The starting design was a 120-residue nanobody (VHH) directed at a MerR family transcriptional regulator from Flavobacteriaceae, possibly a single domain of it.

Target sequence: MDTQLIHLNDFCTSYEIEITFITELYNYDIIELKRVDDHQFIPLEELPKVEKMVRLHQDLNINIEGLEAVHQLLERNSAMQEELRLLKQKLNRLDAI

Starting design: EVQLLESGGGEVQPGGSLRLSCAASGFTFSDYNMSWYRQAPGKQREWVSVITSPGNAFYAESVKGRFTISRDNAKNTLYLQMSSLRAEDTAVYYCAKINTGLFDGFPDYWGQGTLVTVKP

This is the structural model for those sequences.
């Protein structure tokens, strides 16, 4: 678990993005961050979301309020896909009867 | 159907090098983040490295500076160049496809693994 963290500085250097932008994503509850001692980290499972938000901002100039809207829509989409997965499992179980 | 096939494992002396490969099929390889994990005997599977769809690489602290992850989207192949190998690197190494469609950063498909043994 503790080896599944990406140092925030490494991420920001790689994507050429200010740390303050990433902390704004956190403050708007768009992403999670972990603090260990005096260092901040992106949990590995958050990496695809953080990367998407950064790319939308850099490439399409979408501001933080727009990213919050994108986040909400993506969360709804994820919930629908999980529900579909569970319903397909139930259907397969009924077919076996 | 998604298939991941690791290769390149073997025995090596401490300080040696190996390059692992993972041949991928059944999905649009260039659209997905890809990752390496490893599992030493008696331990939980642990993350080693990830390379994102655009090619940015991140590493677990224990391998930073010694391992290099890369991808060849034309060949649908993921690589892990391992150098300065140590006894604690002995493990079965697994290629993993990361689900990126819905904010899930977890592996959804795994290969069968390839064994790396660093001789004492």
């Amino acid at each position: 678990m503790d080896t599944q963290l990406i140092h925030l500085n490494d991420f920001c250097t790689s994507y050429e993005i200010e740390i303050t932008f990433i902390t704004e994503l956190y403050n708007y509850d768009i992403i999670e961050l972990k603090r260990v001692d005096d260092h901040q980290f992106i949990p590995l499972e958050e990496l695809p979301k953080v990367e998407k938000m950064v790319r939308l901002h850099q490439d399409l100039n979408i501001n933080i309020e727009g990213l919050e809207a994108v986040h909400q829509l993506l969360e709804r989409n994820s919930a629908m896909q999980e529900e579909l997965r569970l319903l397909k499992q139930k259907l397969n179980r009924l077919d076996a009867i | 159907e998604v298939q991941l096939l690791e290769s390149g494992g073997g025995e090596v002396q401490p300080g040696g090098s190996l390059r692992l490969s993972c041949a991928a099929s059944g999905f649009t390889f260039s659209d997905y983040n890809m990752s390496w994990y490893r599992q030493a005997p008696g331990k939980q599977r642990e993350w080693v490295s990830v390379i994102t769809s655009p090619g940015n690489a991140f590493y677990a602290e224990s391998v930073k500076g010694r391992f290099t992850i890369s991808r060849d989207n034309a060949k649908n192949t993921l690589y892990l160049q391992m150098s300065s190998l140590r006894a604690e690197d002995t493990a079965v190494y697994y290629c993993a496809k990361i689900n990126t469609g819905l904010f899930d950063g977890f592996p959804d498909y795994w290969g069968q693994g390839t064994l790396v043994t660093v001789k004492p």

All structures and binding effects described here were computed, not measured. Numbering runs sequentially along each chain and follows no antibody scheme.

In CDR2, binder F58 lay against target I6, F11, S14, Y15 and L47, and V50 against target L44 and L47, while T52 and N56 supplied hydrogen bonds. CDR3 reached helical target residues including E45, K49, K52, L74 and S78. From the framework, W47 rested on target T3, Q4 and L44, and K64 formed a salt bridge with target D10. Each round was compared with the parent sequence, the best design up to that point.

## Round 1: F106V

Introducing F106V in CDR3 was predicted to leave binding intact. The phenylalanine had rested against target E45, which the shorter valine only grazed, and binder W47 lost contact with target T3. The ring appeared to contribute little, and the parent sequence was retained.

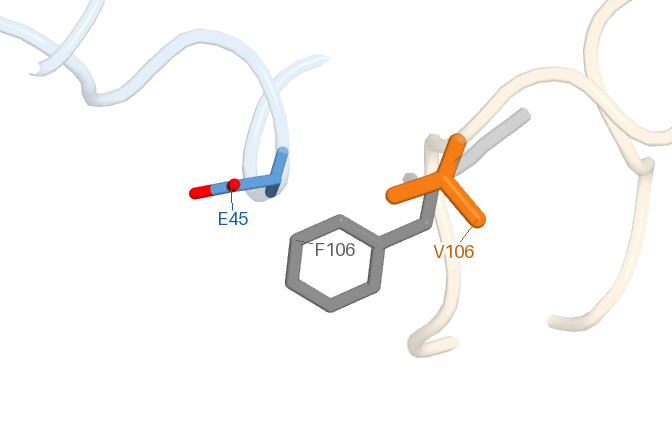
F106V beside target E45, with the old side chain in gray, the new one in orange and the target in blue. Dashes in these pictures mark polar contacts in a single prediction; the discussion ignores those that don't recur across predictions.

## Round 2: T100L

Given T100L in CDR3, the binder was expected to bind no differently. A backbone hydrogen bond to target K52 disappeared, as did binder W47's contact with target T3, and the leucine found no lasting partner. Neither lost interaction seemed essential, but the substitution was not kept.

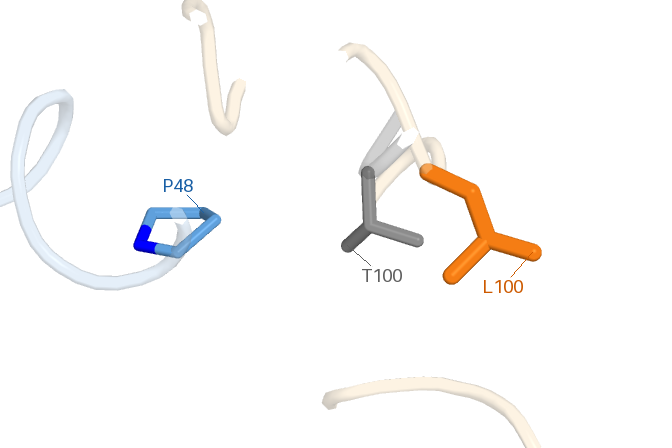
T100L near target P48.

## Round 3: F103Y

The model suggested that F103Y in CDR3 left affinity about where it was. Tyrosine preserved the ring's contacts with target K49 and L74, reached H71 and E75, and hydrogen-bonded to H71, including its backbone. The cost of taking a hydroxyl out of water may have offset these gains. The parent sequence kept F103.

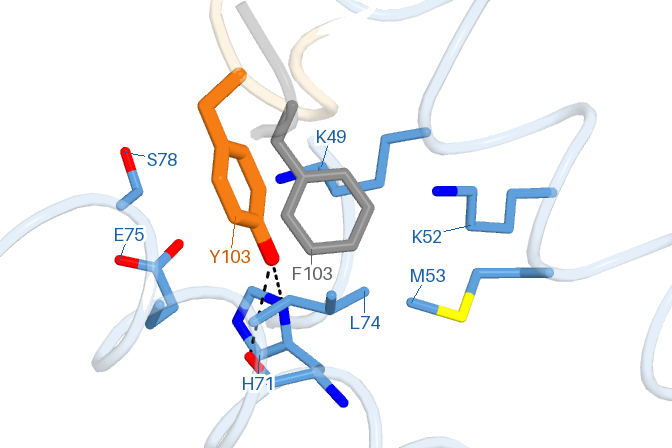
F103Y among target K49, H71, L74, E75 and their neighbours.

## Round 4: N33S/N56L/F106I

Introducing N33S/N56L/F106I, one substitution in each CDR, lowered predicted binding. In the parent sequence, N33 had brushed target P48 and E51, N56 had hydrogen-bonded to target S14 and Y15, and F106 had lain on target E45. Leucine cannot make side-chain hydrogen bonds, but the variant could not be placed reliably and no single substitution could be blamed. The set was dropped.

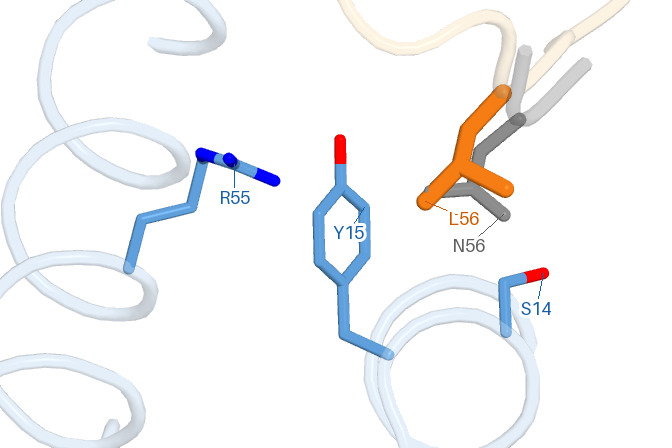
N56L with target S14, Y15 and R55.

## Round 5: T52N

With T52N in CDR2, the binder was expected to bind worse. Threonine had hydrogen-bonded to target Y15 and E51 while fitting against L47 and E51. Asparagine is also polar, but it is longer and lacks the methyl group, so it may have fitted this spot poorly. The modelled complex was too uncertain to confirm that, and T52 stayed.

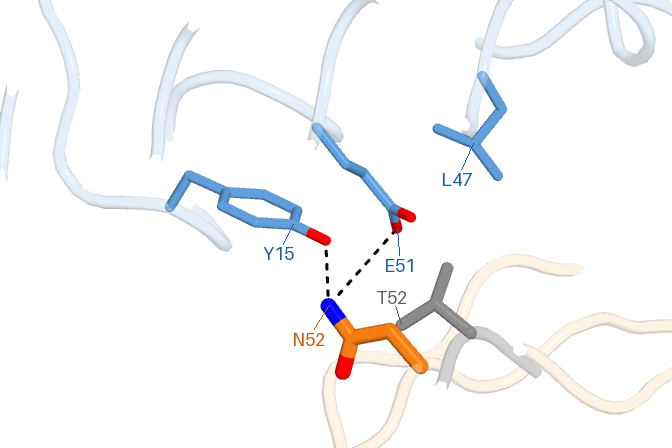
T52N with target Y15, L47 and E51.

## Round 6: N56F

The model suggested that N56F in CDR2 left affinity higher than before. Asparagine's hydrogen bonds to target S14 and Y15 gave way to a ring lying against both residues. Covering this stretch of helix with an aromatic face probably paid better than polar bonds that compete with water. The gain came even though binder T52 drew away from target L47 and binder P54 from target E51. N56F entered the parent sequence.

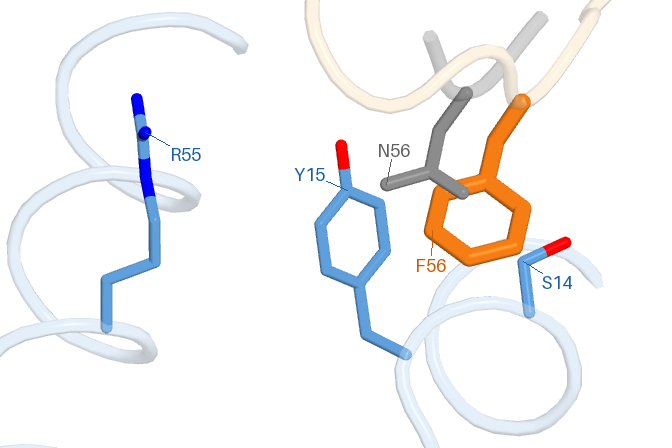
N56F with target S14, Y15 and R55.

## Round 7: N33R/F56V/G105L

Introducing N33R/F56V/G105L across the CDRs was predicted to lower binding sharply. In the parent sequence, N33 now hydrogen-bonded to target E51, F56 covered target S14 and Y15, and G105 bonded backbone to backbone with target E45. No dependable arrangement emerged for the variant. Added bulk at 33 or 105 and loss of the ring at 56 were all plausible causes, and none of the substitutions was kept.

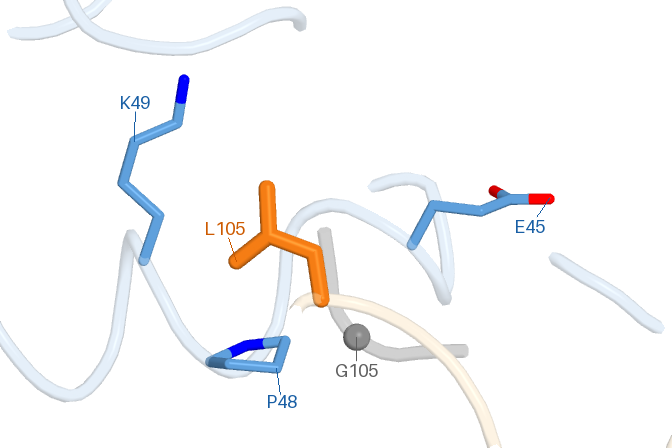
G105L with target E45, P48 and K49.

## Round 8: F106G

Given F106G in CDR3, the binder was expected to bind better. Glycine gave up the ring's contact with target E45, and neighbouring G105 lost its backbone hydrogen bond to that residue, but binder L102 settled against target P48. Since valine here had made no difference, the benefit may have come from glycine's backbone freedom, or from removing the side chain altogether. F106G was carried forward.

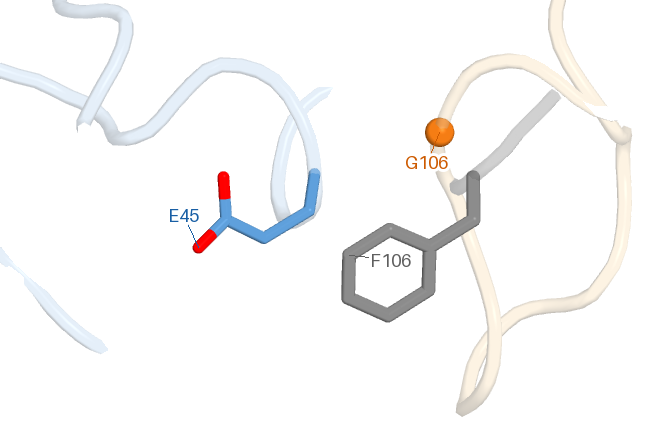
F106G beside target E45.

## Round 9: N33R/F56N/F58Y

The model suggested that N33R/F56N/F58Y, in CDR1 and CDR2, left affinity far lower than before. These substitutions replaced the hydrogen-bond partner of target E51, undid round 6, and added a hydroxyl to the ring nestled among target I6, D10, F11, S14 and Y15. The variant's position was too uncertain to read new contacts. N33R had also been part of the steep fall in round 7, making it a suspect, though it was not isolated. The parent sequence stood.

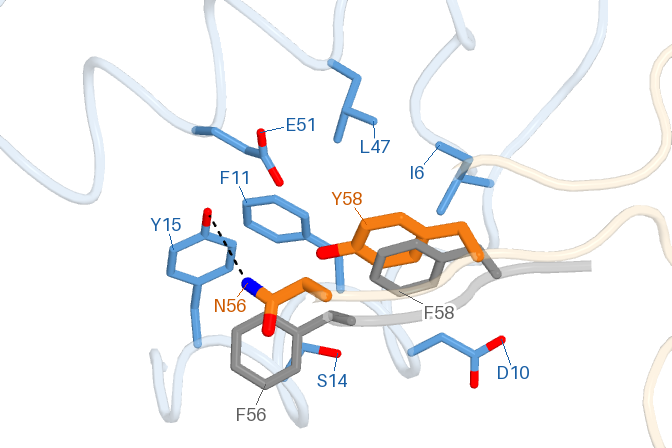
F58Y and F56N with target residues including I6, D10, F11, S14 and Y15.

## Round 10: N99S

Introducing N99S in CDR3 left predicted binding essentially intact. Asparagine and serine both only skimmed target P48, consistent with a peripheral position that accepts either small polar residue. Binder L102 lost contact with target L74 at no evident cost. The substitution was not adopted in this round.

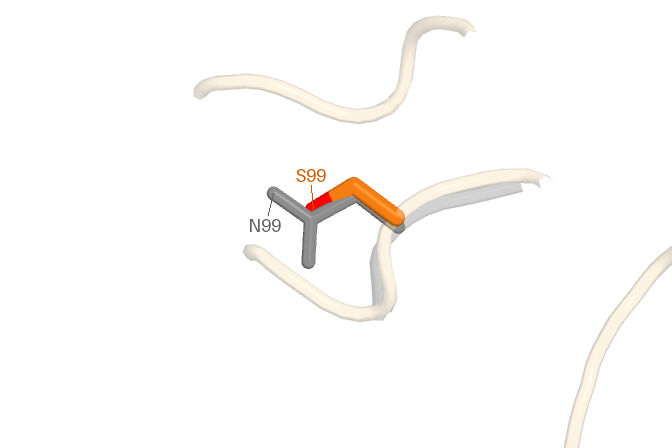
N99S, with no target residue near enough to be drawn.

## Round 11: I98L

With I98L in CDR3, the binder was expected to bind better. Isoleucine had made no persistent contact, whereas leucine, which branches farther from the backbone, reached target L44. The backbone hydrogen bond between binder G105 and target E45 also returned. These gains apparently outweighed losses at target E51, namely its hydrogen bond with binder N33 and its packing with binder T52. I98L joined the parent sequence.

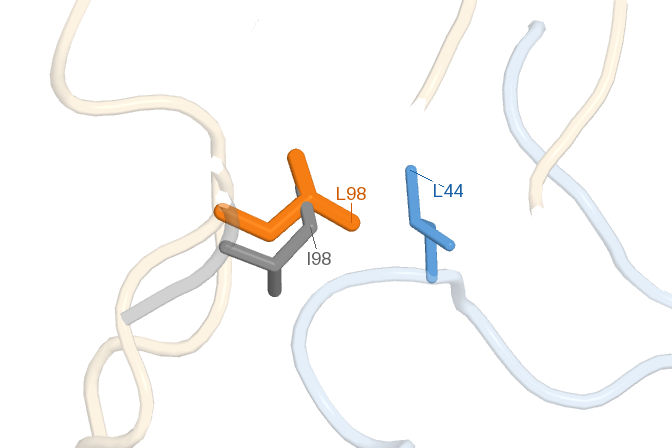
I98L beside target L44.

## Round 12: N99S/G101D/D104N

The model suggested that N99S/G101D/D104N, all in CDR3, left affinity higher than before. Positions 99 and 101 still only brushed target P48, while 104 went from no stable contact to grazing target E45. Binder N33 regained its hydrogen bond to target E51.

The direct contacts explained little. Moving a negative charge from 104 to 101 might have eased repulsion from target E45 or changed the loop's preferred shape. N99S alone had been neutral on an earlier parent sequence and the others were not tested separately, so the credit belonged to the set, which was carried forward whole.

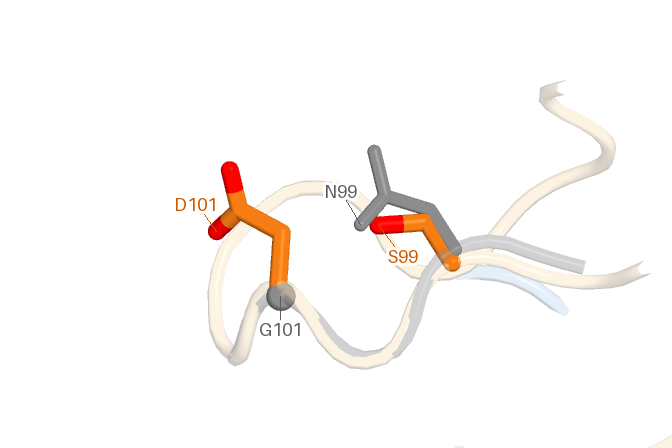
N99S and G101D, with no target residue close enough to show.

## Round 13: T52I

Introducing T52I in CDR2 was predicted to lower binding. Isoleucine leaned on target Y15 and L47 but had no hydroxyl to maintain the hydrogen bond to Y15, and binder F58 lost its own contact with that tyrosine. The extra nonpolar bulk seemed a poor exchange, and T52 was retained.

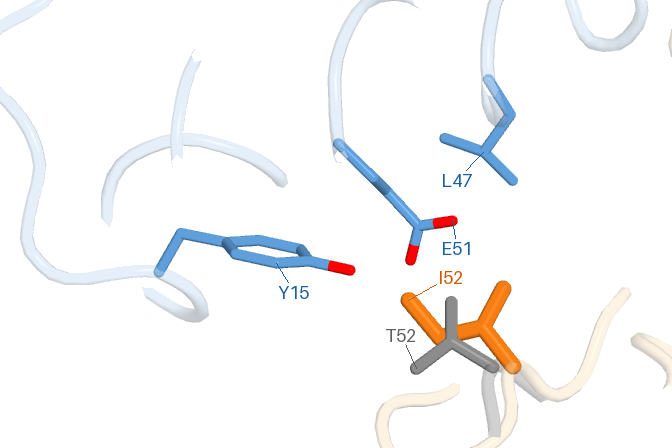
T52I with target Y15, L47 and E51.

## Round 14: T52H

Given T52H, the binder was expected to bind far worse. Histidine kept the hydrogen bond to target Y15, added one to E51 and pressed against both, while binder N33 lost its bond to E51. The contacts alone did not account for so large a drop, although the ring may have crowded the site. The substitution was discarded.

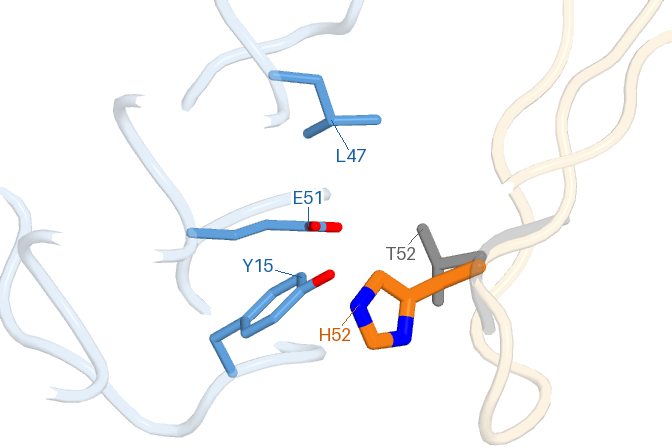
T52H with target Y15, L47 and E51.

## Round 15: T52Q

The model suggested that T52Q left affinity lower than before. Glutamine hydrogen-bonded to target E51 as well as Y15 and touched L47, but binder N33 again lost its bond to E51. Asparagine, isoleucine, histidine and glutamine are all larger than threonine, so limited room was the simplest inference covering them all. The parent sequence was unchanged.

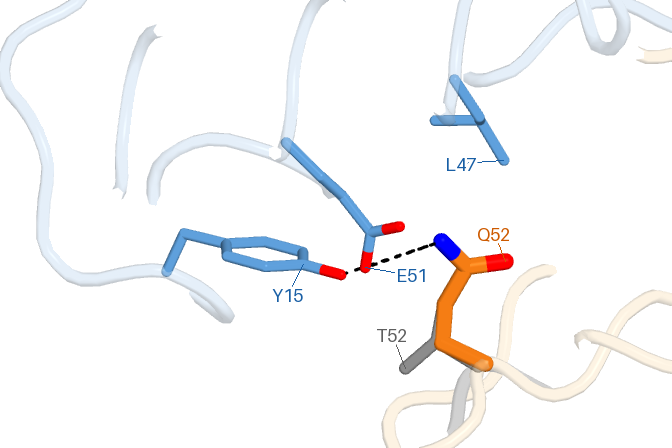
T52Q with target Y15, L47 and E51.

## Round 16: N104H

Introducing N104H in CDR3 was predicted to leave binding much as it was. The faint contact with target E45 vanished, and binder W47 gained one with target L44. Position 104 appeared to offer little direct grip, and N104 was kept.

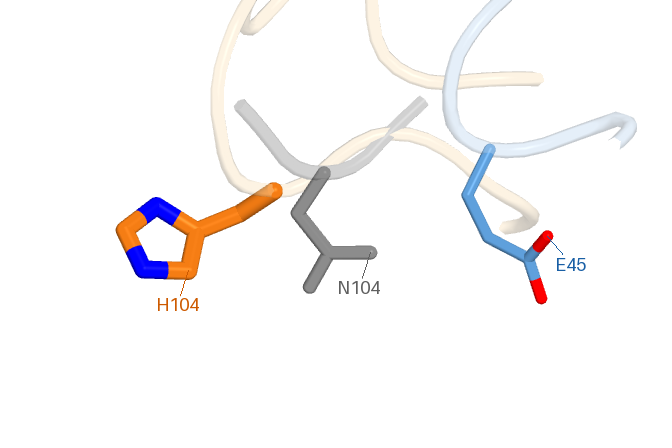
N104H near target E45.

## The resulting design

The best design came from round 12 and carried N56F/I98L/N99S/G101D/D104N/F106G. It was predicted to bind far better than the start, with a confidently modelled interface.

Final sequence: EVQLLESGGGEVQPGGSLRLSCAASGFTFSDYNMSWYRQAPGKQREWVSVITSPGFAFYAESVKGRFTISRDNAKNTLYLQMSSLRAEDTAVYYCAKLSTDLFNGGPDYWGQGTLVTVKP

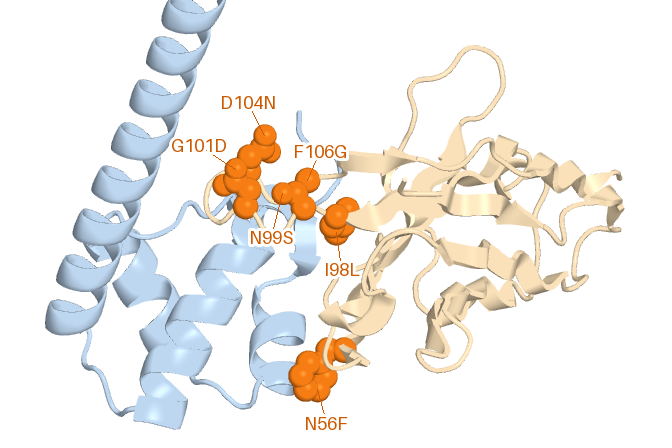
The whole final complex, with the target in pale blue, the binder in pale orange and side chains that differ from the start as orange spheres.

## What this target wants from a binder

The predictions favored aromatic cover for the target helix bearing S14 and Y15, supplied by binder F56 and F58. Beside them, they favored a small hydroxyl-bearing residue, T52, bonded to target Y15. In CDR3 they preferred leucine at 98 to reach target L44, glycine at 106, and S99, D101 and N104 as a group.

The rest of the favored interface combined nonpolar packing with polar anchors. Binder V50 lay on target L44, L102 on target P48, K49, K52 and L74, and F103 on target L74, E75 and S78, with tyrosine tolerated at 103. Binder N33 hydrogen-bonded to target E51, and G105 to the backbone of target E45. Framework Y37, W47, E61 and K64 engaged target Q4 to H7 and D10, though they were never varied.

The clearest thing to avoid was a larger side chain at binder position 52, even one offering extra hydrogen bonds. Combinations that replaced N33 while putting a non-aromatic residue at 56 also lowered predicted binding, although the responsible substitutions were not isolated.